Biochemist: The site is mostly a helical surface where leucines and a phenylalanine lie among amides and charges. How does a binder cover the greasy part while satisfying the polar groups around it? The target is a coronavirus non-structural protein 2a, and the binder a 65-residue minibinder.

Target sequence: MAVAYADKPNHFINFPLTHFQGFVLNYKGLQFQILDEGVDCKIQTAPHISLTMLDIQPEDYKSVDVAIQEVIDDMHWGDGFQIKFENPHILGRCIVLDVKGVEELHDDLVNYIRDKGCVADQSRKWIGHCTIAQLTDAALSIKENVDFINSMQFNYKITINPSSPARLEIVKLGAEKKDGFYETIVSHWMGIRFEYTSPTDKLAMIMGYCCLDVVRKELEEGDLPENDDDAWFKLSYHYENNSWFFRHVYRKSFHFRKACQNLDCNCLGFYESPVEED

Starting binder: GRRVEELTPKERKRYDELMQLVDEQLDLIDWQYNYGSDDEWQLAIDSHQKVLNMRAHVLQKYLGR

Folding the sequences together gives this model.
Amino acid sequence: MAVAYADKPNHFINFPLTHFQGFVLNYKGLQFQILDEGVDCKIQTAPHISLTMLDIQPEDYKSVDVAIQEVIDDMHWGDGFQIKFENPHILGRCIVLDVKGVEELHDDLVNYIRDKGCVADQSRKWIGHCTIAQLTDAALSIKENVDFINSMQFNYKITINPSSPARLEIVKLGAEKKDGFYETIVSHWMGIRFEYTSPTDKLAMIMGYCCLDVVRKELEEGDLPENDDDAWFKLSYHYENNSWFFRHVYRKSFHFRKACQNLDCNCLGFYESPVEED
Amino acid sequence: GRRVEELTPKERKRYDELMQLVDEQLDLIDWQYNYGSDDEWQLAIDSHQKVLNMRAHVLQKYLGR
């Protein structure tokens, strides 16, 4: 039987990297080097891995969603699996990192999605990569830019286990959201599921990130207004377990500052350099 | 040195982009110092001077500071 390919894709399965703070810190350092060299490019604000291209319609979303959940349910975690990022280079019009360690995940996603009767994967061999920036045509034509990028070094490794902030998402191509993110259709946690999706979760997240010390002091003194008892209990629980840090940093890089200004708290001090003295 | 107001539009655009990346990295580091696990706290310590050096580099390159 002939296999149908998504050679004109309209969606993809996304693995976001934005929750992996150590990776993001080093990734932004790499983007700094590129911009400081004077390379004319648009940097990527939302690092991710495209695990497979899809040619699907909205009627297929439920079937693809089920396939993703089945891949997650069938995963053999062991001590976790590792994703390696290395070898900055040019692929087409993009500066990318090679991504190793997700080939089995890619294969499983393709197989499970095809078993639902949906079109996944392109006819060309899939190669894992993570886009750093997109070059202009002018920048791509300049040999010195190409040589500089090919000379760059990067090596980073993450370990994915059930407690990791790893997600799989269906993402729609073709429409660009204002902040550079594609439209997300569905999103699955690969491991432990956190249920912070309500307006109460949003406020608890703001309070936890911005005012952690203030919230603890208010609890001891009695009168922080509660938006939702469940969110309050979850905030206290996750304060002790560090999982809040990953969730807060990703979700609050922009909105956190705006929320802190509204709450009249001193969380803007977190952006000050620890010491800049003469 | 130069003031930020003295930068050409091209210089200012690149200066702003570089400083945005510095600020985003410092934000991550500040958060890790205050709320991170032991491993994240150690990453913040190891990275902090590198990012401050990036900041100093941008200030020197564009403002002569």
């Amino acid at each position: 039987m002939a296999v149908a390919y998504a050679d004109k894709p309209n969606h993809f399965i996304n693995f976001p990297l934005t929750h992996f703070q150590g990776f993001v810190l080093n990734y932004k350092g790499l983007q700094f080097q590129i911009l400081d060299e004077g390379v004319d490019c648009k940097i990527q604000t939302a690092p991710h891995i495209s695990l497979t291209m899809l040619d699907i319609q909205p009627e297929d979303y439920k079937s693809v969603d089920v396939a993703i959940q089945e891949v997650i349910d069938d995963m053999h975690w062991g001590d976790g699996f590792q994703i390696k990022f290395e070898n900055p280079h040019i692929l087409g019009r993009c500066i990318v990192l090679d991504v190793k360690g997700v080939e089995e995940l890619h294969d499983d996603l393709v197989n499970y999605i095809r078993d639902k009767g949906c079109v996944a994967d392109q006819s060309r061999k899939w190669i894992g990569h993570c886009t750093i920036a997109q070059l202009t045509d002018a920048a791509l034509s300049i040999k010195e830019n190409v040589d500089f990028i090919n000379s760059m070094q990067f090596n980073y490794k993450i370990t994915i286990n059930p407690s990791s902030p790893a997600r799989l998402e269906i993402v729609k191509l073709g429409a660009e959201k204002k902040d550079g993110f594609y439209e997300t259709i569905v999103s699955h946690w690969m491991g432990i599921r956190f249920e912070y999706t309500s307006p109460t979760d949003k406020l608890a997240m703001i309070m936890g990130y911005c005012c952690l010390d203030v919230v603890r002091k208010e609890l001891e003194e009695g009168d922080l207004p509660e938006n939702d008892d469940d969110a309050w209990f979850k905030l206290s629980y996750h304060y002790e377990n560090n999982s809040w840090f990953f969730r807060h940093v990703y979700r609050k890089s922009f909105h956190f500052r705006k929320a802190c200004q509204n709450l009249d708290c001193n969380c803007l001090g977190f952006y000050e350099s620890p010491v800049e003295e003469d | 040195g130069r003031r930020v107001e003295e930068l050409t539009p091209k210089e200012r655009k690149r200066y702003d982009e570089l400083m945005q990346l510095v600020d985003e990295q410092l934000d991550l580091i500040d958060w890790q110092y205050n709320y991170g696990s032991d491993d994240e706290w150690q990453l913040a310590i190891d990275s902090h001077q590198k990012v401050l050096n990036m900041r100093a580099h941008v200030l020197q390159k564009y403002l002569g500071r």

Structural biologist: The binder's first helix runs along the target's Leu25, Lys28, Phe32 and Leu35, and its second helix adds contacts, notably with Phe32 and Asp36. Every structure and binding change here is a computational prediction, not an observation. Each variant is compared with the reference, the best design up to that point.

Biochemist: Take Glu24→Arg in the binder's first helix. Good idea or bad idea for binding?

Structural biologist: Bad idea; predicted binding drops. Glu24 lies against the target's Lys28 and forms a salt bridge with it. Arginine keeps the packing but loses the bridge, and like charges side by side probably account for the drop. The binder also shifts: its Gln25 gains a hydrogen bond to the backbone of target Leu25, while its His57 stops packing against Asp36. We keep glutamate.

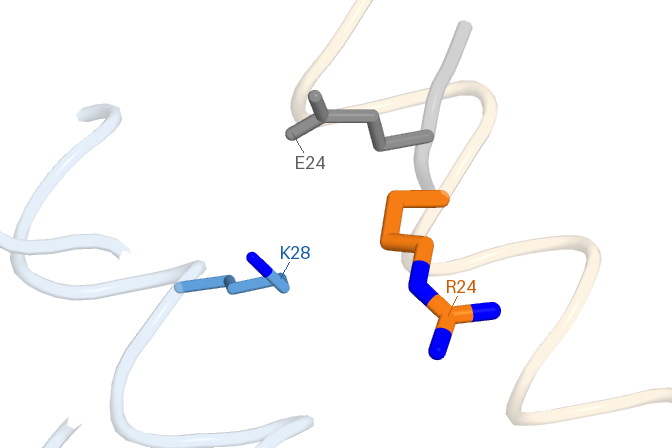
Glu24→Arg beside target Lys28, with the old side chain in gray, the new one in orange and the target's residues in blue. Throughout, dashed lines are the polar contacts of just the one model drawn; the text follows the consensus of the predictions, so the two can differ.

Biochemist: If the binder carried Tyr35→Met, would it bind more strongly?

Structural biologist: No, predicted binding stays about the same. Although the pose moves, neither side chain at this first-helix position makes lasting contact with the target, so there seems little to gain or lose. Tyrosine stays.

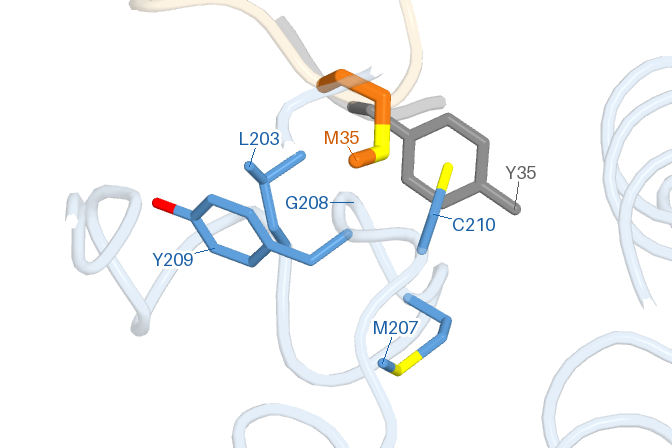
Tyr35→Met near target Leu203, Met207 and Tyr209, with the old binder laid onto the new pose.

Biochemist: Is Trp31→Phe, in the same helix, likely to hurt the interaction?

Structural biologist: No, it is predicted to help. Tryptophan only grazes the target's Gln21, whereas phenylalanine settles against it as the binder repositions. The smaller ring may be easier to accommodate at this end of the site. This variant becomes the reference.

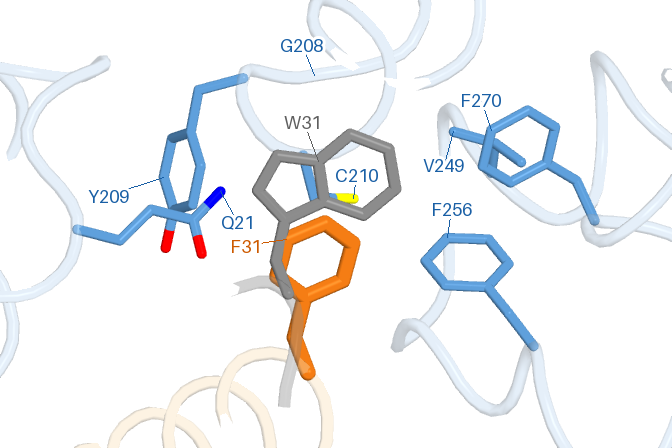
Trp31→Phe with target Gln21 and neighbors including Tyr209, Val249 and Phe256.

Biochemist: And Phe31→Met: a good move or a bad one?

Structural biologist: Neither, really. Modelled binding holds steady. The pose changes, and methionine merely brushes the target's Gln21 and Val249. Since it does about as well without phenylalanine's closer packing, the earlier gain may owe more to shedding the bulky indole than to touching Gln21. The reference retains Phe31.

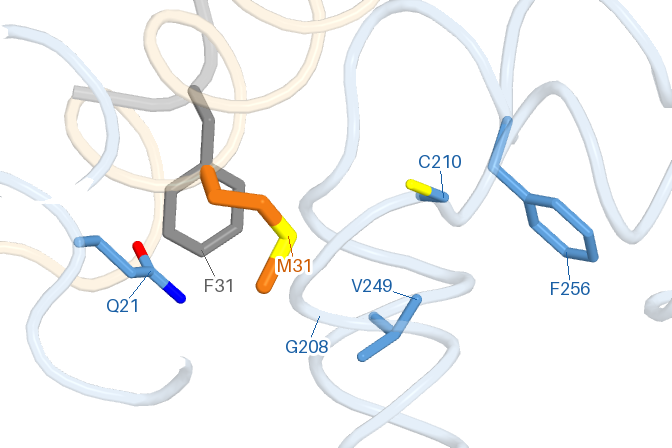
Phe31→Met with target Gln21, Val249 and Phe256 among the surrounding residues.

Biochemist: Would His57→Tyr, in the second helix, strengthen binding?

Structural biologist: No, it is predicted to weaken it greatly. Yet tyrosine, like histidine, rests on the target's Phe32 and Asp36 and hydrogen-bonds to Asp36. In the shifted pose, binder Gln25 even gains a hydrogen bond to the backbone of target Leu25, and binder Gln32 reaches target Gln21. The contacts don't explain this loss. Histidine remains.

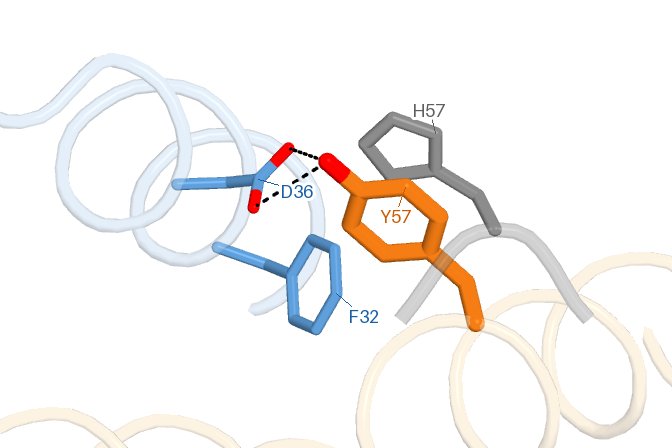
His57→Tyr beside target Phe32 and Asp36.

Biochemist: Should we expect Leu18→Glu, in the first helix, to harm the interaction?

Structural biologist: Yes, the predicted damage is severe. Leu18 nestles against the target's Phe32, Leu35 and Asp36. With glutamate, the prediction finds no dependable arrangement for the complex, so I can't describe new contacts. Plausibly, a carboxylate is costly to bury against hydrophobic side chains, especially next to the negative Asp36. We keep leucine.

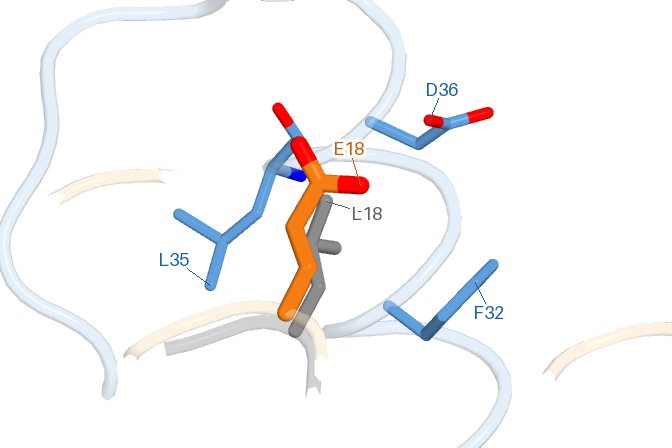
Leu18→Glu with target Phe32, Leu35 and Asp36, the variant laid onto the earlier design's pose.

Biochemist: What about Ile29→His, further along that helix? Good or bad for binding?

Structural biologist: Bad; computed binding falls. Ile29 leans on the target's Leu25, while histidine finds no stable partner. The binder moves, and its Leu43 also loses touch with Leu25. The more polar ring seems a poor replacement for an aliphatic side chain in this small hydrophobic cluster, so Ile29 stays.

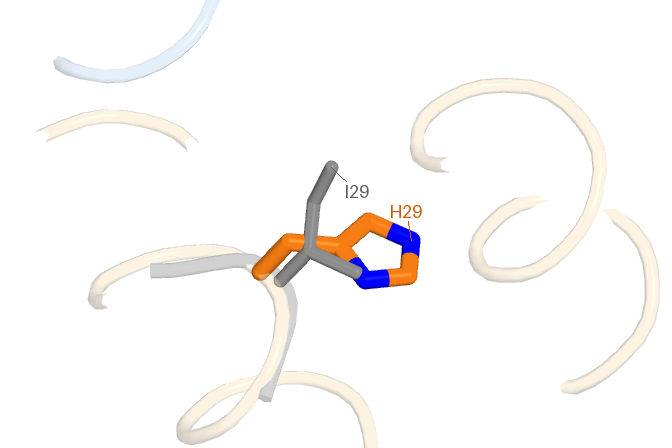
Ile29→His, with the old binder laid onto the new pose and no target residue close enough to be drawn.

Biochemist: With Leu43→Glu in the second helix, would the binder hold on more tightly?

Structural biologist: Yes, it is predicted to. Leucine sits against the target's Gly22 and Leu25. With the pose adjusted, glutamate instead hydrogen-bonds to the target's Asn26 and Tyr156 and lies against the tyrosine. The amide and hydroxyl can donate hydrogen bonds that leucine cannot accept, which probably explains why a carboxylate suits this spot. The new reference carries Phe31 and Glu43.

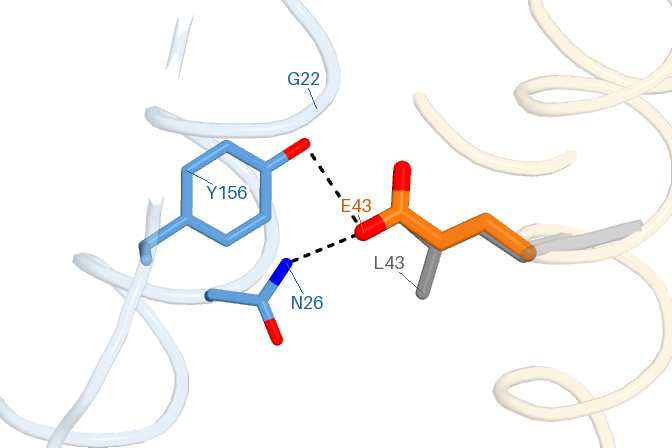
Leu43→Glu with target Gly22, Asn26 and Tyr156, the old binder laid onto the new pose.

Biochemist: Is His57→Arg likely to cost us anything?

Structural biologist: No, the modelled interaction is about unchanged. Arginine gives up histidine's contact with target Phe32 but still lies against Asp36, with a salt bridge in place of the hydrogen bond. As the pose shifts, binder Gln25 also bonds to the backbone of target Gly29. Gains and losses may cancel, though given tyrosine's result, contact with Asp36 is evidently not the whole story. His57 stays.

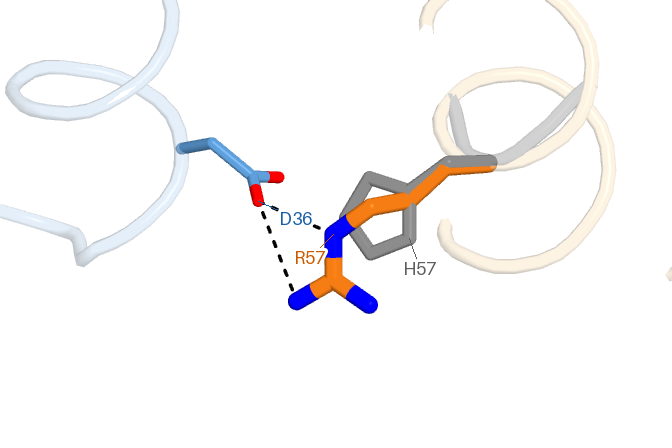
His57→Arg beside target Asp36, with the old binder laid onto the new pose.

Biochemist: Back in the first helix, is Leu28→Gln a good idea or a bad one?

Structural biologist: A bad one; predicted binding drops sharply. Binder Leu28 fits among the target's Gln21, Val24, Leu25 and Lys28. Glutamine hydrogen-bonds to both the side chain and backbone of Gln21 and still touches Leu25, but loses Val24 and Lys28 as the binder moves. Binder Gln25 again bonds to the target's Gly29 backbone. Apparently these hydrogen bonds cannot repay the lost nonpolar packing and the cost of stripping water from an amide. The substitution is dropped.

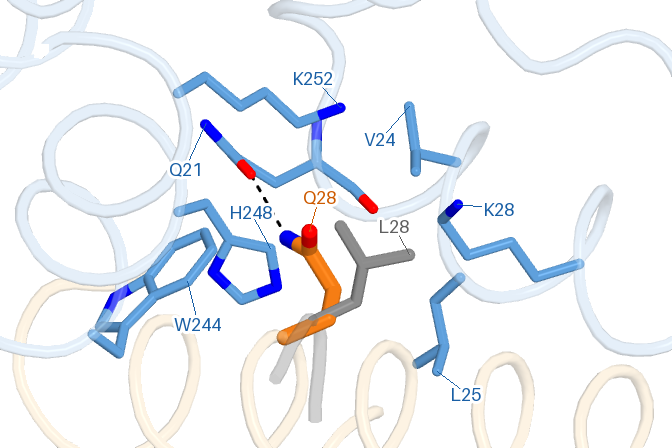
Leu28→Gln among target residues including Gln21, Val24, Leu25 and Lys28.

Biochemist: If the second helix carried Met54→Ser, would binding get stronger?

Structural biologist: No, it is expected to stay much the same. Serine, small as it is, still touches the target's Phe32 as methionine does, and in the altered pose binder Gln25 hydrogen-bonds to the backbone of target Leu25. Methionine's extra length seems to contribute little, perhaps because other binder residues also cover Phe32. The reference keeps Met54.

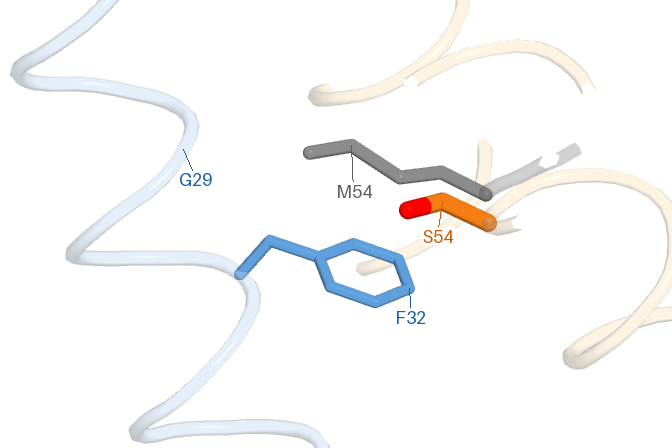
Met54→Ser beside target Gly29 and Phe32.

Biochemist: Is Leu28→Ile likely to hurt?

Structural biologist: No, it should actually help, according to the prediction. Isoleucine meets the same target residues as leucine: Gln21, Val24, Leu25 and Lys28. The pose shifts, and branching closer to the backbone may give a snugger fit, but the contacts alone don't reveal the reason. Ile28 joins Phe31 and Glu43 in the reference.

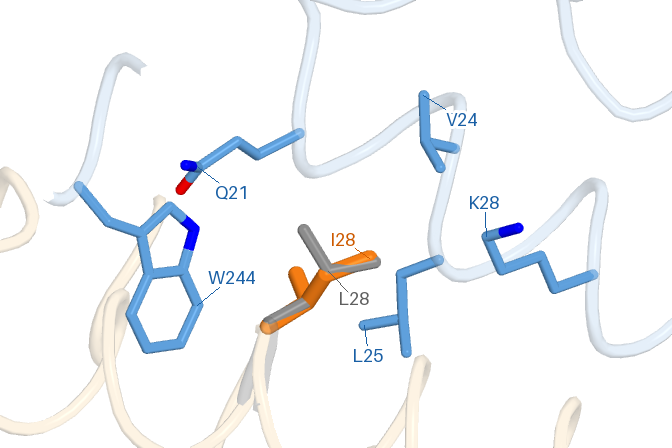
Leu28→Ile with target Gln21, Val24, Leu25, Lys28 and Trp244, the old binder laid onto the new pose.

Biochemist: Glu43→Gly, then. Good idea or bad?

Structural biologist: Bad idea; modelled affinity falls. In the current reference, Glu43 touches the target's Gly22, Leu25 and Tyr156 and hydrogen-bonds to Asn26 and Tyr156. Glycine maintains none of this, and the binder shifts. That suggests glutamate contributes through its own interactions, although glycine may also loosen the helix. We keep Glu43.

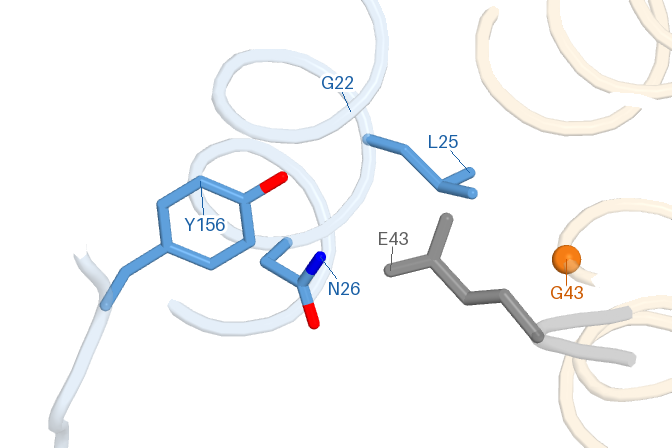
Glu43→Gly with target Gly22, Leu25, Asn26 and Tyr156.

Biochemist: Would Val22→Arg, in the first helix, make binding stronger?

Structural biologist: No, it is predicted to weaken it instead. Valine rests on the target's Phe32. Arginine abandons that contact and forms a salt bridge with Glu276, near the target's C-terminus. The pose changes, and binder Glu43 no longer packs against Tyr156. The new ion pair seems poor compensation for the lost packing, so Val22 stays.

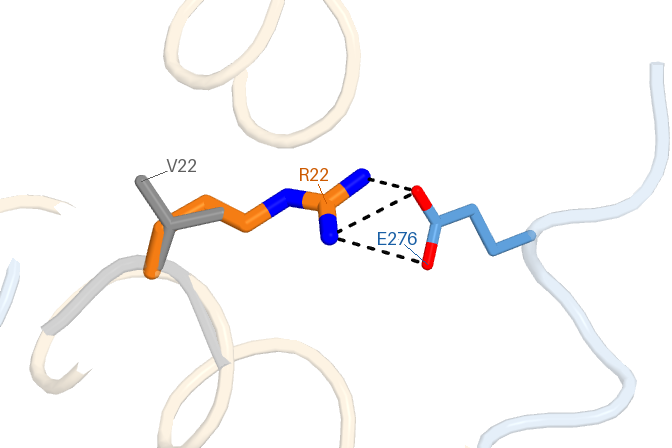
Val22→Arg with target Glu276, the old binder laid onto the new pose.

Biochemist: Which design comes out best overall?

Structural biologist: The one carrying Leu28→Ile + Trp31→Phe + Leu43→Glu. It is predicted to bind far better than the starting binder, and its interface is modelled with confidence.

Final binder: GRRVEELTPKERKRYDELMQLVDEQLDIIDFQYNYGSDDEWQEAIDSHQKVLNMRAHVLQKYLGR

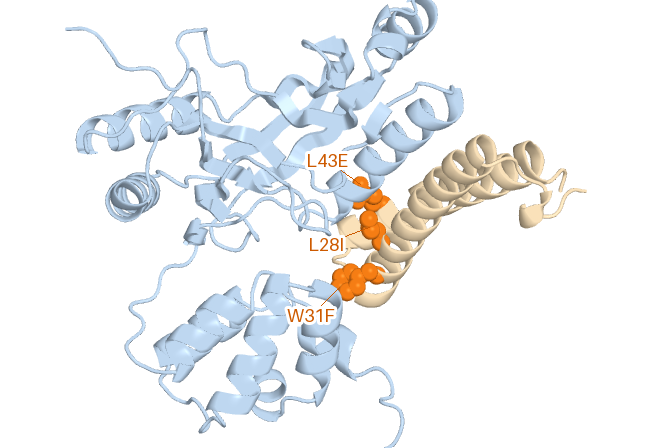
The whole final complex, with the target in pale blue, the binder in pale orange and the side chains that differ from the start as orange spheres.

Biochemist: So what does this target want from a binder?

Structural biologist: The predictions favor a nonpolar strip along the target's helix. Binder Leu18 and Val22 cover the Phe32 end, while Ile28 and Ile29 cover the Leu25 end, with isoleucine preferred to leucine at 28. Binder position 31 does better with phenylalanine than tryptophan, and methionine serves about equally well. Positions 35 and 54 tolerate the substitutions tried.

Around that strip, they favor polar groups with matching partners: binder Glu24 for target Lys28, Glu43 for Asn26 and Tyr156, and histidine or arginine at 57 for Asp36. The binder's Arg14 and Lys61 add polar contacts and its Leu21, Gln25 and Val58 add packing, but their importance is untested.

The predictions argue against arginine facing the target's Lys28, glycine at binder position 43 and tyrosine at 57. Above all, they disfavor polar or charged replacements at 18, 22, 28 and 29, even when these bring a new hydrogen bond or salt bridge.